# Design review: a helical minibinder against a Nioella globin

The starting design is a 73-residue minibinder that lays two helices across a helical, largely basic surface of its target, a globin domain-containing protein from Nioella.

Target sequence: MPDVPELPPPLRPDQIALIETSFTSALRVKAELAQSVYDHLFRLEPQAKDLFPPDLAIQRAKIMRALSTIVRSLSSDRELVRVAEGLARSHQRFALTDAQLHHMETAILMAFEDRLGQDFTTDMRSAWTSAFDRFIQMVSHAQDRLADVE

Starting design: SEEERELIKFYEEELEFLKKRIKSLMRELEEVIKSGGSPEDRKEIRRTIAELIDAISDFINLYQQYQSLLESM

This is the structural model for those sequences.
Amino acid sequence: MPDVPELPPPLRPDQIALIETSFTSALRVKAELAQSVYDHLFRLEPQAKDLFPPDLAIQRAKIMRALSTIVRSLSSDRELVRVAEGLARSHQRFALTDAQLHHMETAILMAFEDRLGQDFTTDMRSAWTSAFDRFIQMVSHAQDRLADVE
Amino acid sequence: SEEERELIKFYEEELEFLKKRIKSLMRELEEVIKSGGSPEDRKEIRRTIAELIDAISDFINLYQQYQSLLESM
Repeated sequence: MPDVPELPPPLRPDQIALIETSFTSALRVKAELAQSVYDHLFRLEPQAKDLFPPDLAIQRAKIMRALSTIVRSLSSDRELVRVAEGLARSHQRFALTDAQLHHMETAILMAFEDRLGQDFTTDMRSAWTSAFDRFIQMVSHAQDRLADVE
Repeated sequence: SEEERELIKFYEEELEFLKKRIKSLMRELEEVIKSGGSPEDRKEIRRTIAELIDAISDFINLYQQYQSLLESM
């Protein structure tokens, strides 16, 4: 088992399928989806703009690749924890707060709603929310472990 | 499956994007090195190297995921 002590339950297979279906739809409009993520993020957290280079094409590609990695790891806590640890290490100098992680989650969910419309069902939103809430706990735990290593 | 085909297409597109970015960053680095050693030039060299390392890391990571997907099929 991963060494994250208080995780929500693992996603059910039907939740994973909902995420896979909605992500497949998102891939067909990936440029517009990724743009919408950053538009929402910068509205929710205007100071985030200072952390990104002027050319957002690089960042738009990065978010789509990050989402693909998470989706592929959903059936394995070991792999998902490894993804979370990688994120924690890459942001070690600027430890991500819970608020920042949830602002990104909100931005991603709003982008799915914008681009998929009625095809992004309530059950799909709930499945993604469960996945992100779990992943954020893994990231927060990984960050705490890095901070404890003086 | 359709989902696997879309993901493969995505990986191939992203790998090509990263390859082009790496080539572009290498050309940029050559140009800044040729322009001299001013403080601004040295700062630009460091920034370009950091971006190049990041792009290569992204390429290697994505390539591993792509190969893993192909092997699972």

Binder helix 1 sets Phe10 among target Leu27, Lys30, Met64, Arg65 and Ser68, with glutamates pairing with positive charges nearby. Helix 2 brings Asp54 and Asp58 to target Lys62 and continues toward target Arg72. All structures and binding effects here are computed, not measured.

## 1. p.Phe10Leu and p.Asp54Glu

Binder Phe10 nestles against target Leu27, Met64 and their neighbours, while binder Asp54 pairs with target Lys62. The predicted complex is far looser than with the starting design, which remains the current lead. No reliable binding arrangement emerges. Leucine may underfill the ring's site, but either change could be responsible.

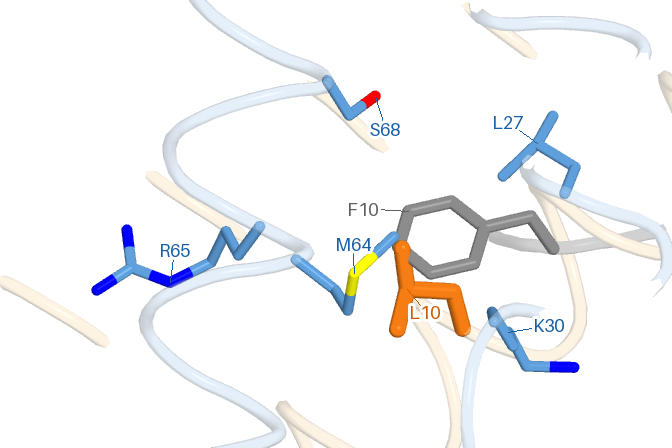
Binder p.Phe10Leu, old side chain gray and new orange, with target residues including Leu27, Met64 and Arg65 in blue. In every panel, a dashed line is a polar contact in that particular model; a bond that most other predictions lack is treated as absent in the text.

## 2. p.Ser68Ala and p.Leu69Phe

Binder Ser68 grazes target Arg72, and binder Leu69 rests against it. These changes render the binder neither more nor less potent in predicted binding. Both new side chains only skim that arginine, suggesting that this edge tolerates some variation.

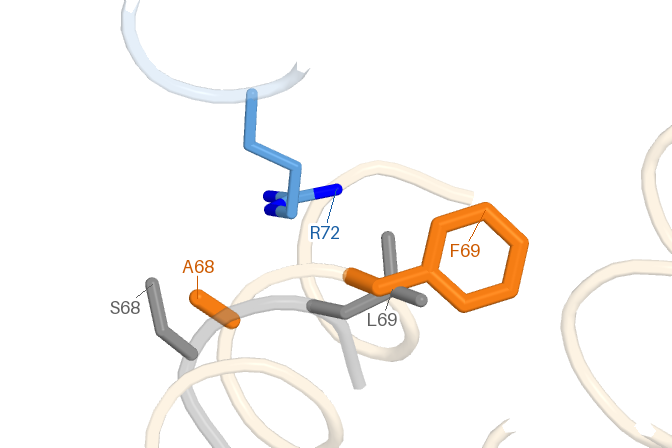
Binder p.Leu69Phe and p.Ser68Ala beside target Arg72.

## 3. p.Glu2Val and p.Arg21Trp

Binder Glu2 forms a salt bridge with target Arg28, and binder Arg21 leans on target Ile58. These helix 1 changes are predicted to weaken binding. Tryptophan keeps the isoleucine contact, but valine hardly reaches the arginine. Losing the charge pair may contribute.

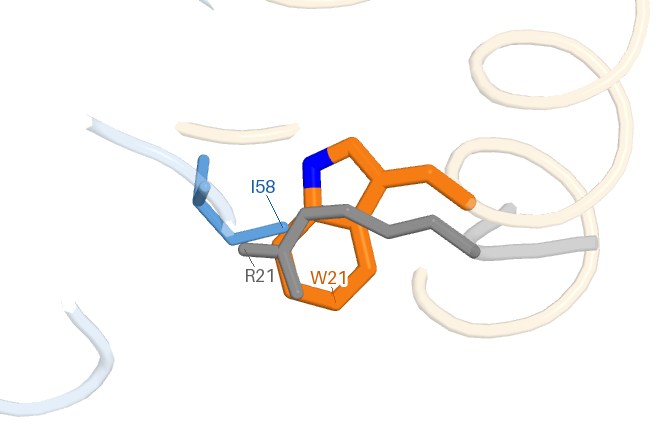
Binder p.Arg21Trp beside target Ile58.

## 4. p.Glu13Trp and p.Asp58Glu

Binder Glu13 pairs with target Lys30, and binder Asp58 with target Lys62 and Arg65. According to the prediction, the changes make the binder far worse at holding the target. Its placement becomes uncertain, so contacts cannot explain the loss; removing one acid and lengthening another may disrupt charge pairing.

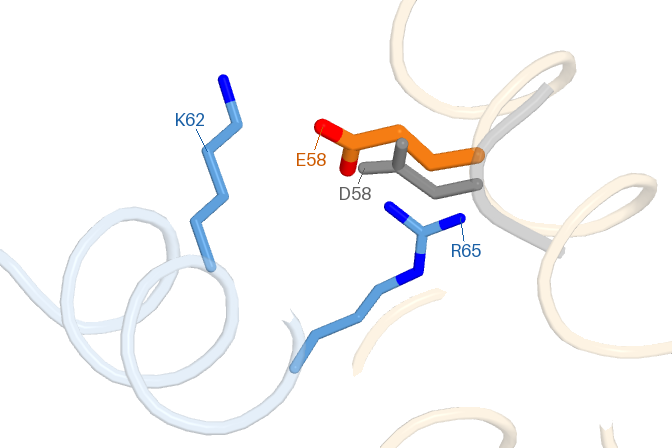
Binder p.Asp58Glu with target Lys62 and Arg65.

## 5. p.Phe17Tyr and p.Asp54Ala

Binder Phe17 covers target Ile58 and Ala61, and binder Asp54 bridges to target Lys62. The modelled complex is likely much looser than with the current lead. No dependable orientation is found. Alanine cannot form a salt bridge, and a hydroxyl may suit the nonpolar patch poorly, but these effects are not separated.

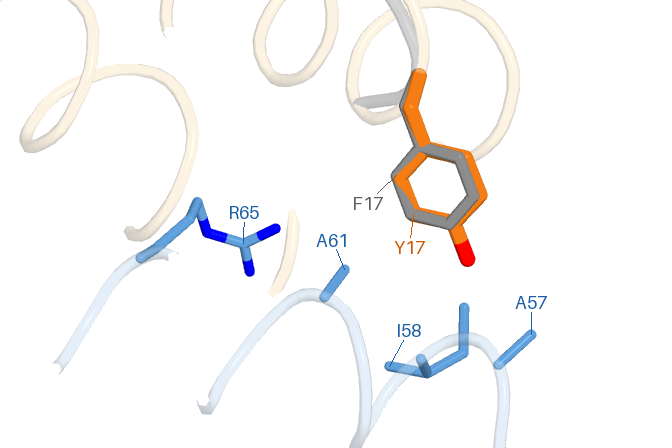
Binder p.Phe17Tyr, overlaid on the earlier design's pose, near target Ile58 and Ala61.

## 6. p.Leu62Phe and p.Leu69Tyr

Binder Leu62 and Leu69 lie against target Arg65 and Arg72, respectively. The changes render the binder more potent in predicted binding, and this variant becomes the current lead. The rings keep those contacts, and binder Phe62 also reaches target Ser68. Elsewhere, binder Phe10 trades target Arg65 for target Phe23, and binder Gln65 gains a hydrogen bond to target Ser68. Aromatic faces plausibly suit arginine's flat, charged group, although neither change is tested alone.

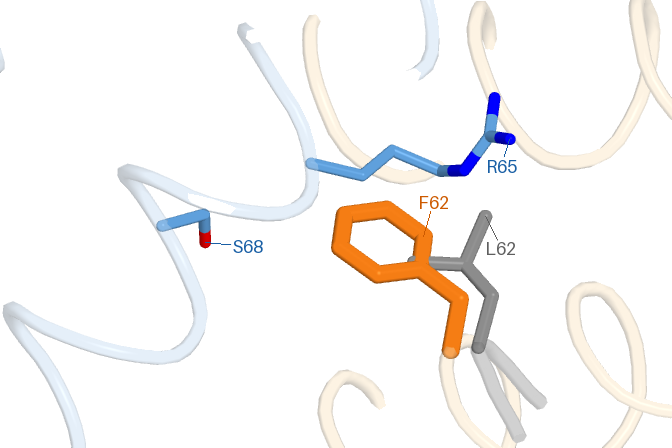
Binder p.Leu62Phe with target Arg65 and Ser68.

## 7. p.Leu18Met and p.Phe62Tyr

Binder Leu18 and Phe62 both touch target Arg65, the ring also meeting target Ser68. These conservative changes are predicted to leave binding about as it is, and are not kept. The arginine packing persists, and tyrosine hydrogen-bonds to target Ser68, while binder Asp54 loses its salt bridge. Gains and losses may cancel.

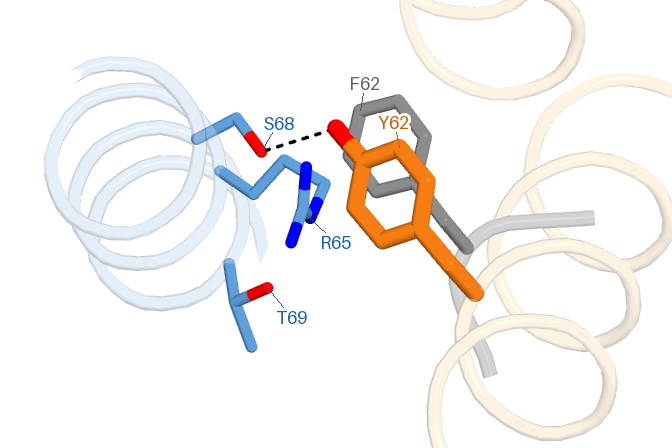
Binder p.Phe62Tyr with target Arg65, Ser68 and Thr69.

## 8. p.Glu3Leu and p.Asp54Trp

Binder Glu3 rests on target Thr24, and binder Asp54 pairs with target Lys62. By the prediction, the changes make the binder worse at holding the target. Leucine adds contact with target Glu20, but tryptophan finds no lasting partner, and binder Asp58 also releases target Lys62. Leaving that lysine unpaired probably outweighs the added packing.

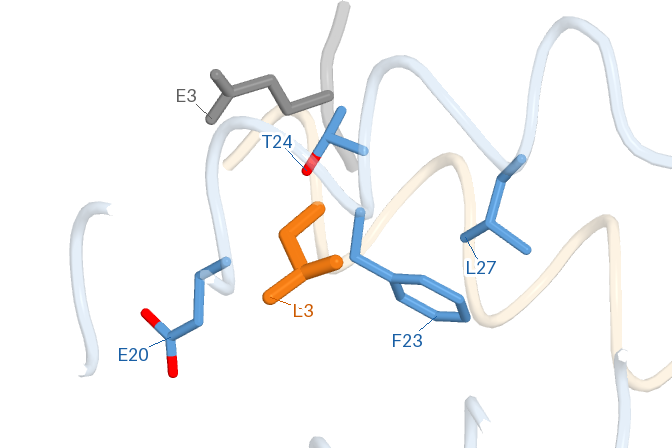
Binder p.Glu3Leu near target Glu20 and Thr24.

## 9. p.Glu2Leu and p.Asp54Gly

Binder Glu2 and Asp54 form salt bridges with target Arg28 and Lys62, respectively. The complex is expected to be looser than with the current lead. Neither replacement engages the target consistently, and binder Asp58 again loses the lysine. Reduced charge pairing is a likely cause; glycine may also destabilize the helix.

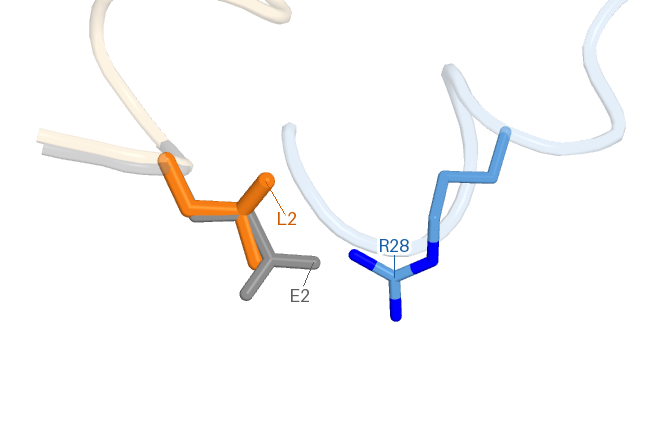
Binder p.Glu2Leu beside target Arg28.

## 10. p.Phe10Leu and p.Leu18Glu

Binder Phe10 sits among target Phe23, Leu27, Lys30, Met64 and Ser68, while binder Leu18 touches target Arg65. The changes render the binder far less potent in computed binding, with no trustworthy placement. This echoes variant 1 and suggests that leucine cannot replace the ring, though each case includes another change.

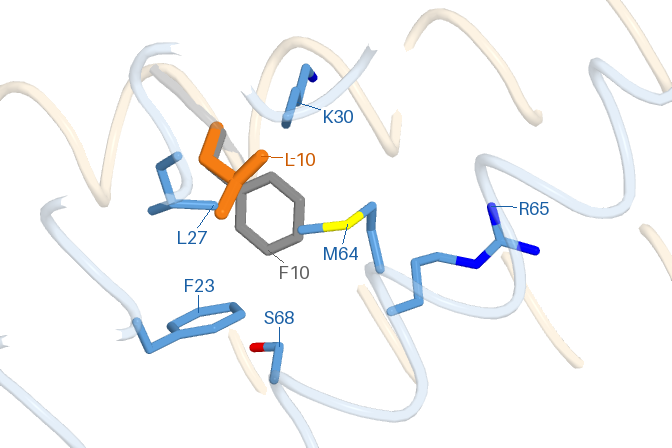
Binder p.Phe10Leu, overlaid on the earlier design's pose, among target Phe23, Leu27 and Met64.

## 11. p.Glu6Val and p.Gln65Glu

Binder Glu6 lies against target Thr24 and Arg28. Binder Gln65 hydrogen-bonds to target Ser68 and Thr69 and touches target Arg72. These changes, one in each helix, are predicted to strengthen binding, and both enter the current lead. Valine extends the packing to target Leu27, while glutamate keeps the hydrogen bonds and adds packing against target Thr69. Better nonpolar coverage, a negative charge near the arginine, or both may account for the gain.

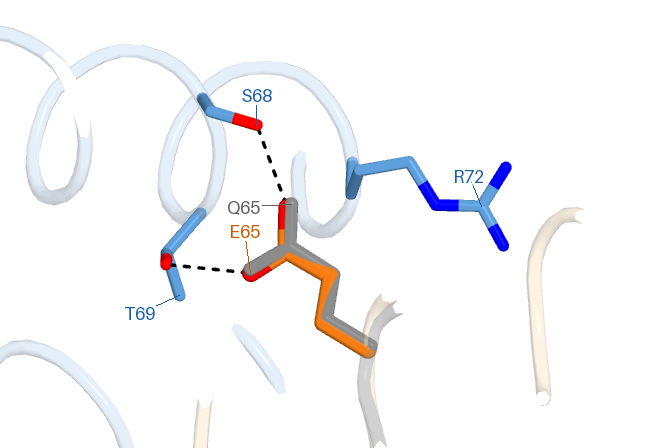
Binder p.Gln65Glu with target Ser68, Thr69 and Arg72.

## 12. p.Tyr11Trp and p.Arg21Lys

Binder Tyr11 only brushes target Ser68 and Arg72, and binder Arg21 rests on target Ile58. According to the prediction, the changes make the binder much worse at holding the target. Tryptophan settles against target Arg72 and lysine keeps the isoleucine contact. However, binder Glu65 loses its hydrogen bond to target Ser68 and its packing against target Arg72, and binder Asp58 loses target Lys62. The larger ring may displace its neighbours, though the lysine could also contribute.

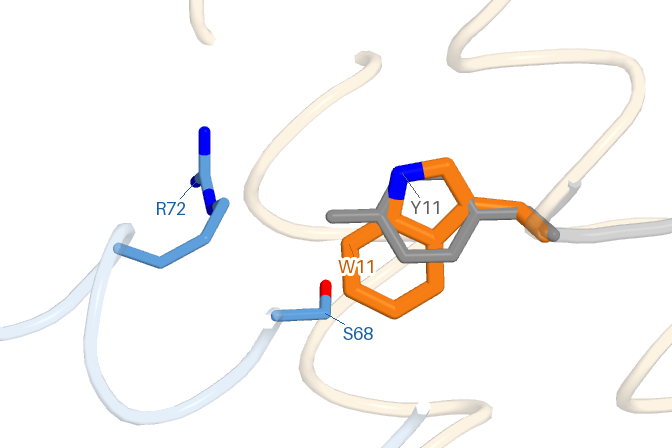
Binder p.Tyr11Trp near target Ser68 and Arg72.

## 13. p.Glu3Met and p.Phe10Tyr

Binder Glu3 touches target Thr24, and binder Phe10 contacts target Leu27, Lys30, Met64 and Ser68. The predicted complex is about as tight as with the current lead, which stands. Methionine also reaches target Glu20. Tyrosine retains most of the packing and hydrogen-bonds to the backbone of target Met64 and Arg65, consistent with a site that accepts either ring.

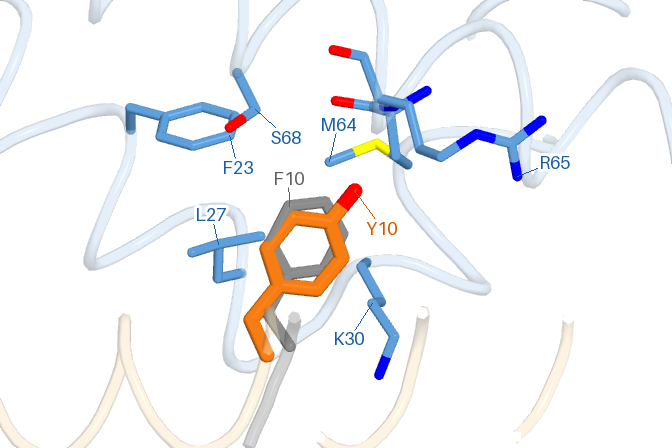
Binder p.Phe10Tyr among target Leu27, Lys30, Met64 and Arg65.

## 14. p.Phe17Gly and p.Ser72Glu

Binder Phe17 covers target Ile58 and Ala61, while binder Ser72 scarcely meets target Arg72. The changes render the binder neither more nor less potent in modelled binding, and are not carried forward. Glycine gives up the packing, and glutamate forms a salt bridge with the arginine. Either the effects offset each other or both are minor.

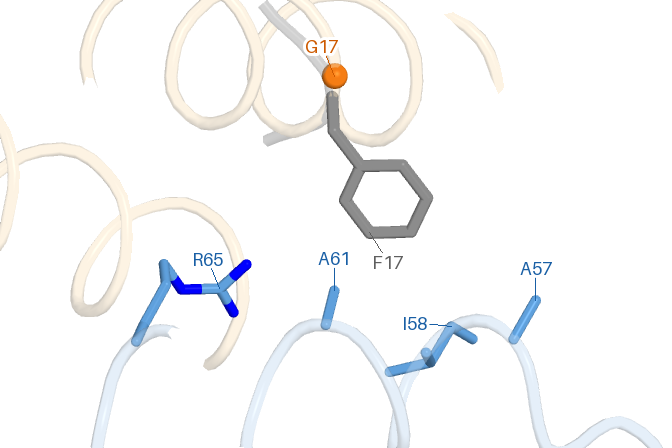
Binder p.Phe17Gly near target Ile58 and Ala61.

## 15. p.Val6Ala and p.Arg21Lys

Binder Val6 fits against target Thr24, Leu27 and Arg28, and binder Arg21 against target Ile58. These side-chain-shortening changes are predicted to weaken binding. Both replacements make only glancing contact, and binder Asp58 loses its bridge to target Lys62. Thinner packing at either position may explain the decline.

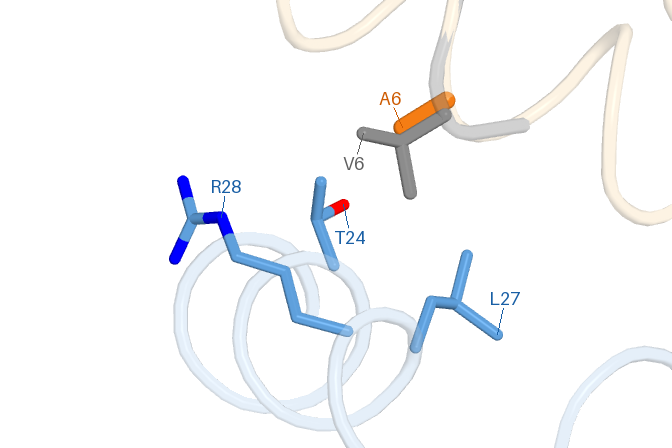
Binder p.Val6Ala with target Thr24, Leu27 and Arg28.

## 16. p.Leu18Asp and p.Arg21Phe

Binder Leu18 leans on target Arg65, and binder Arg21 on target Ile58. In the prediction, the changes make the binder far worse at holding the target. Aspartate gains a salt bridge to target Arg65 and phenylalanine keeps the isoleucine contact, but binder Asp54 and Asp58 both lose target Lys62. The new pairing may come at the cost of shifting the surrounding interface.

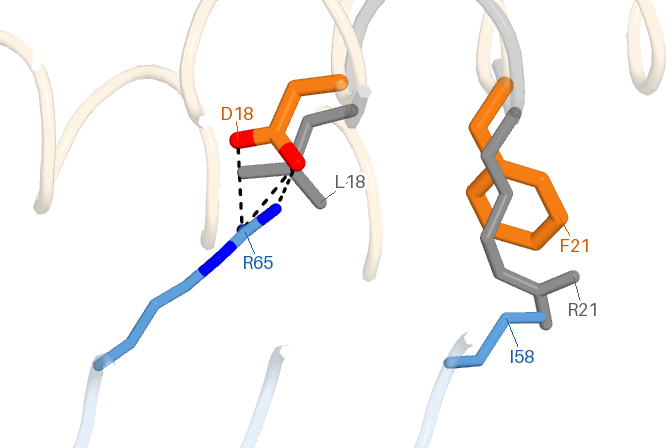
Binder p.Leu18Asp and p.Arg21Phe with target Ile58 and Arg65.

## The resulting design and the target's preferences

Variant 11 is the best design overall, carrying p.Glu6Val, p.Leu62Phe, p.Gln65Glu and p.Leu69Tyr. It is predicted to bind far better than the start, with a confidently modelled interface.

Final sequence: SEEERVLIKFYEEELEFLKKRIKSLMRELEEVIKSGGSPEDRKEIRRTIAELIDAISDFINFYQEYQSYLESM

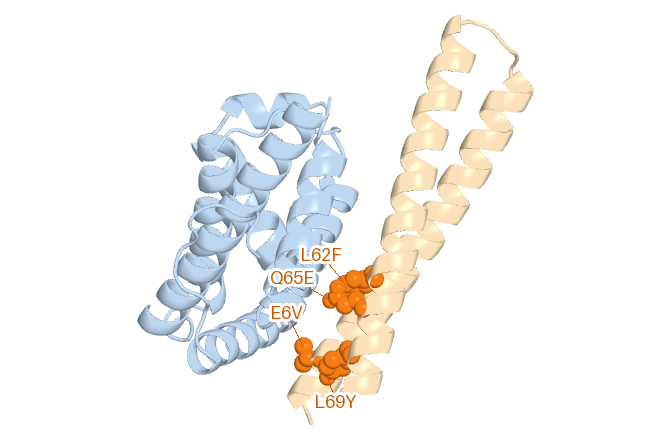
The whole final complex, target pale blue and binder pale orange, with side chains that differ from the start as orange spheres.

Because the changes came in pairs, preferences at single positions are inferences. On binder helix 1, the predictions favor phenylalanine or tyrosine at position 10, against target Leu27 and Met64, supported by valine at 6, a nonpolar chain at 18 and arginine at 21. On binder helix 2, they favor aromatic rings at 62 and 69, facing target Arg65 and Arg72, and glutamate at 65, bonding to target Ser68 and Thr69.

They also favor keeping the binder's acids at 2, 13, 54 and 58, opposite the target's positive charges; binder Glu14 pairs similarly but is untested. Loss of the bridge from binder Asp58 to target Lys62 repeatedly accompanies weaker predicted binding, even when the changes lie elsewhere. The binder changes to avoid, on this evidence, are leucine at 10, tryptophan at 11, alanine at 6, an acid at 18, and replacement of Arg21 or Asp54.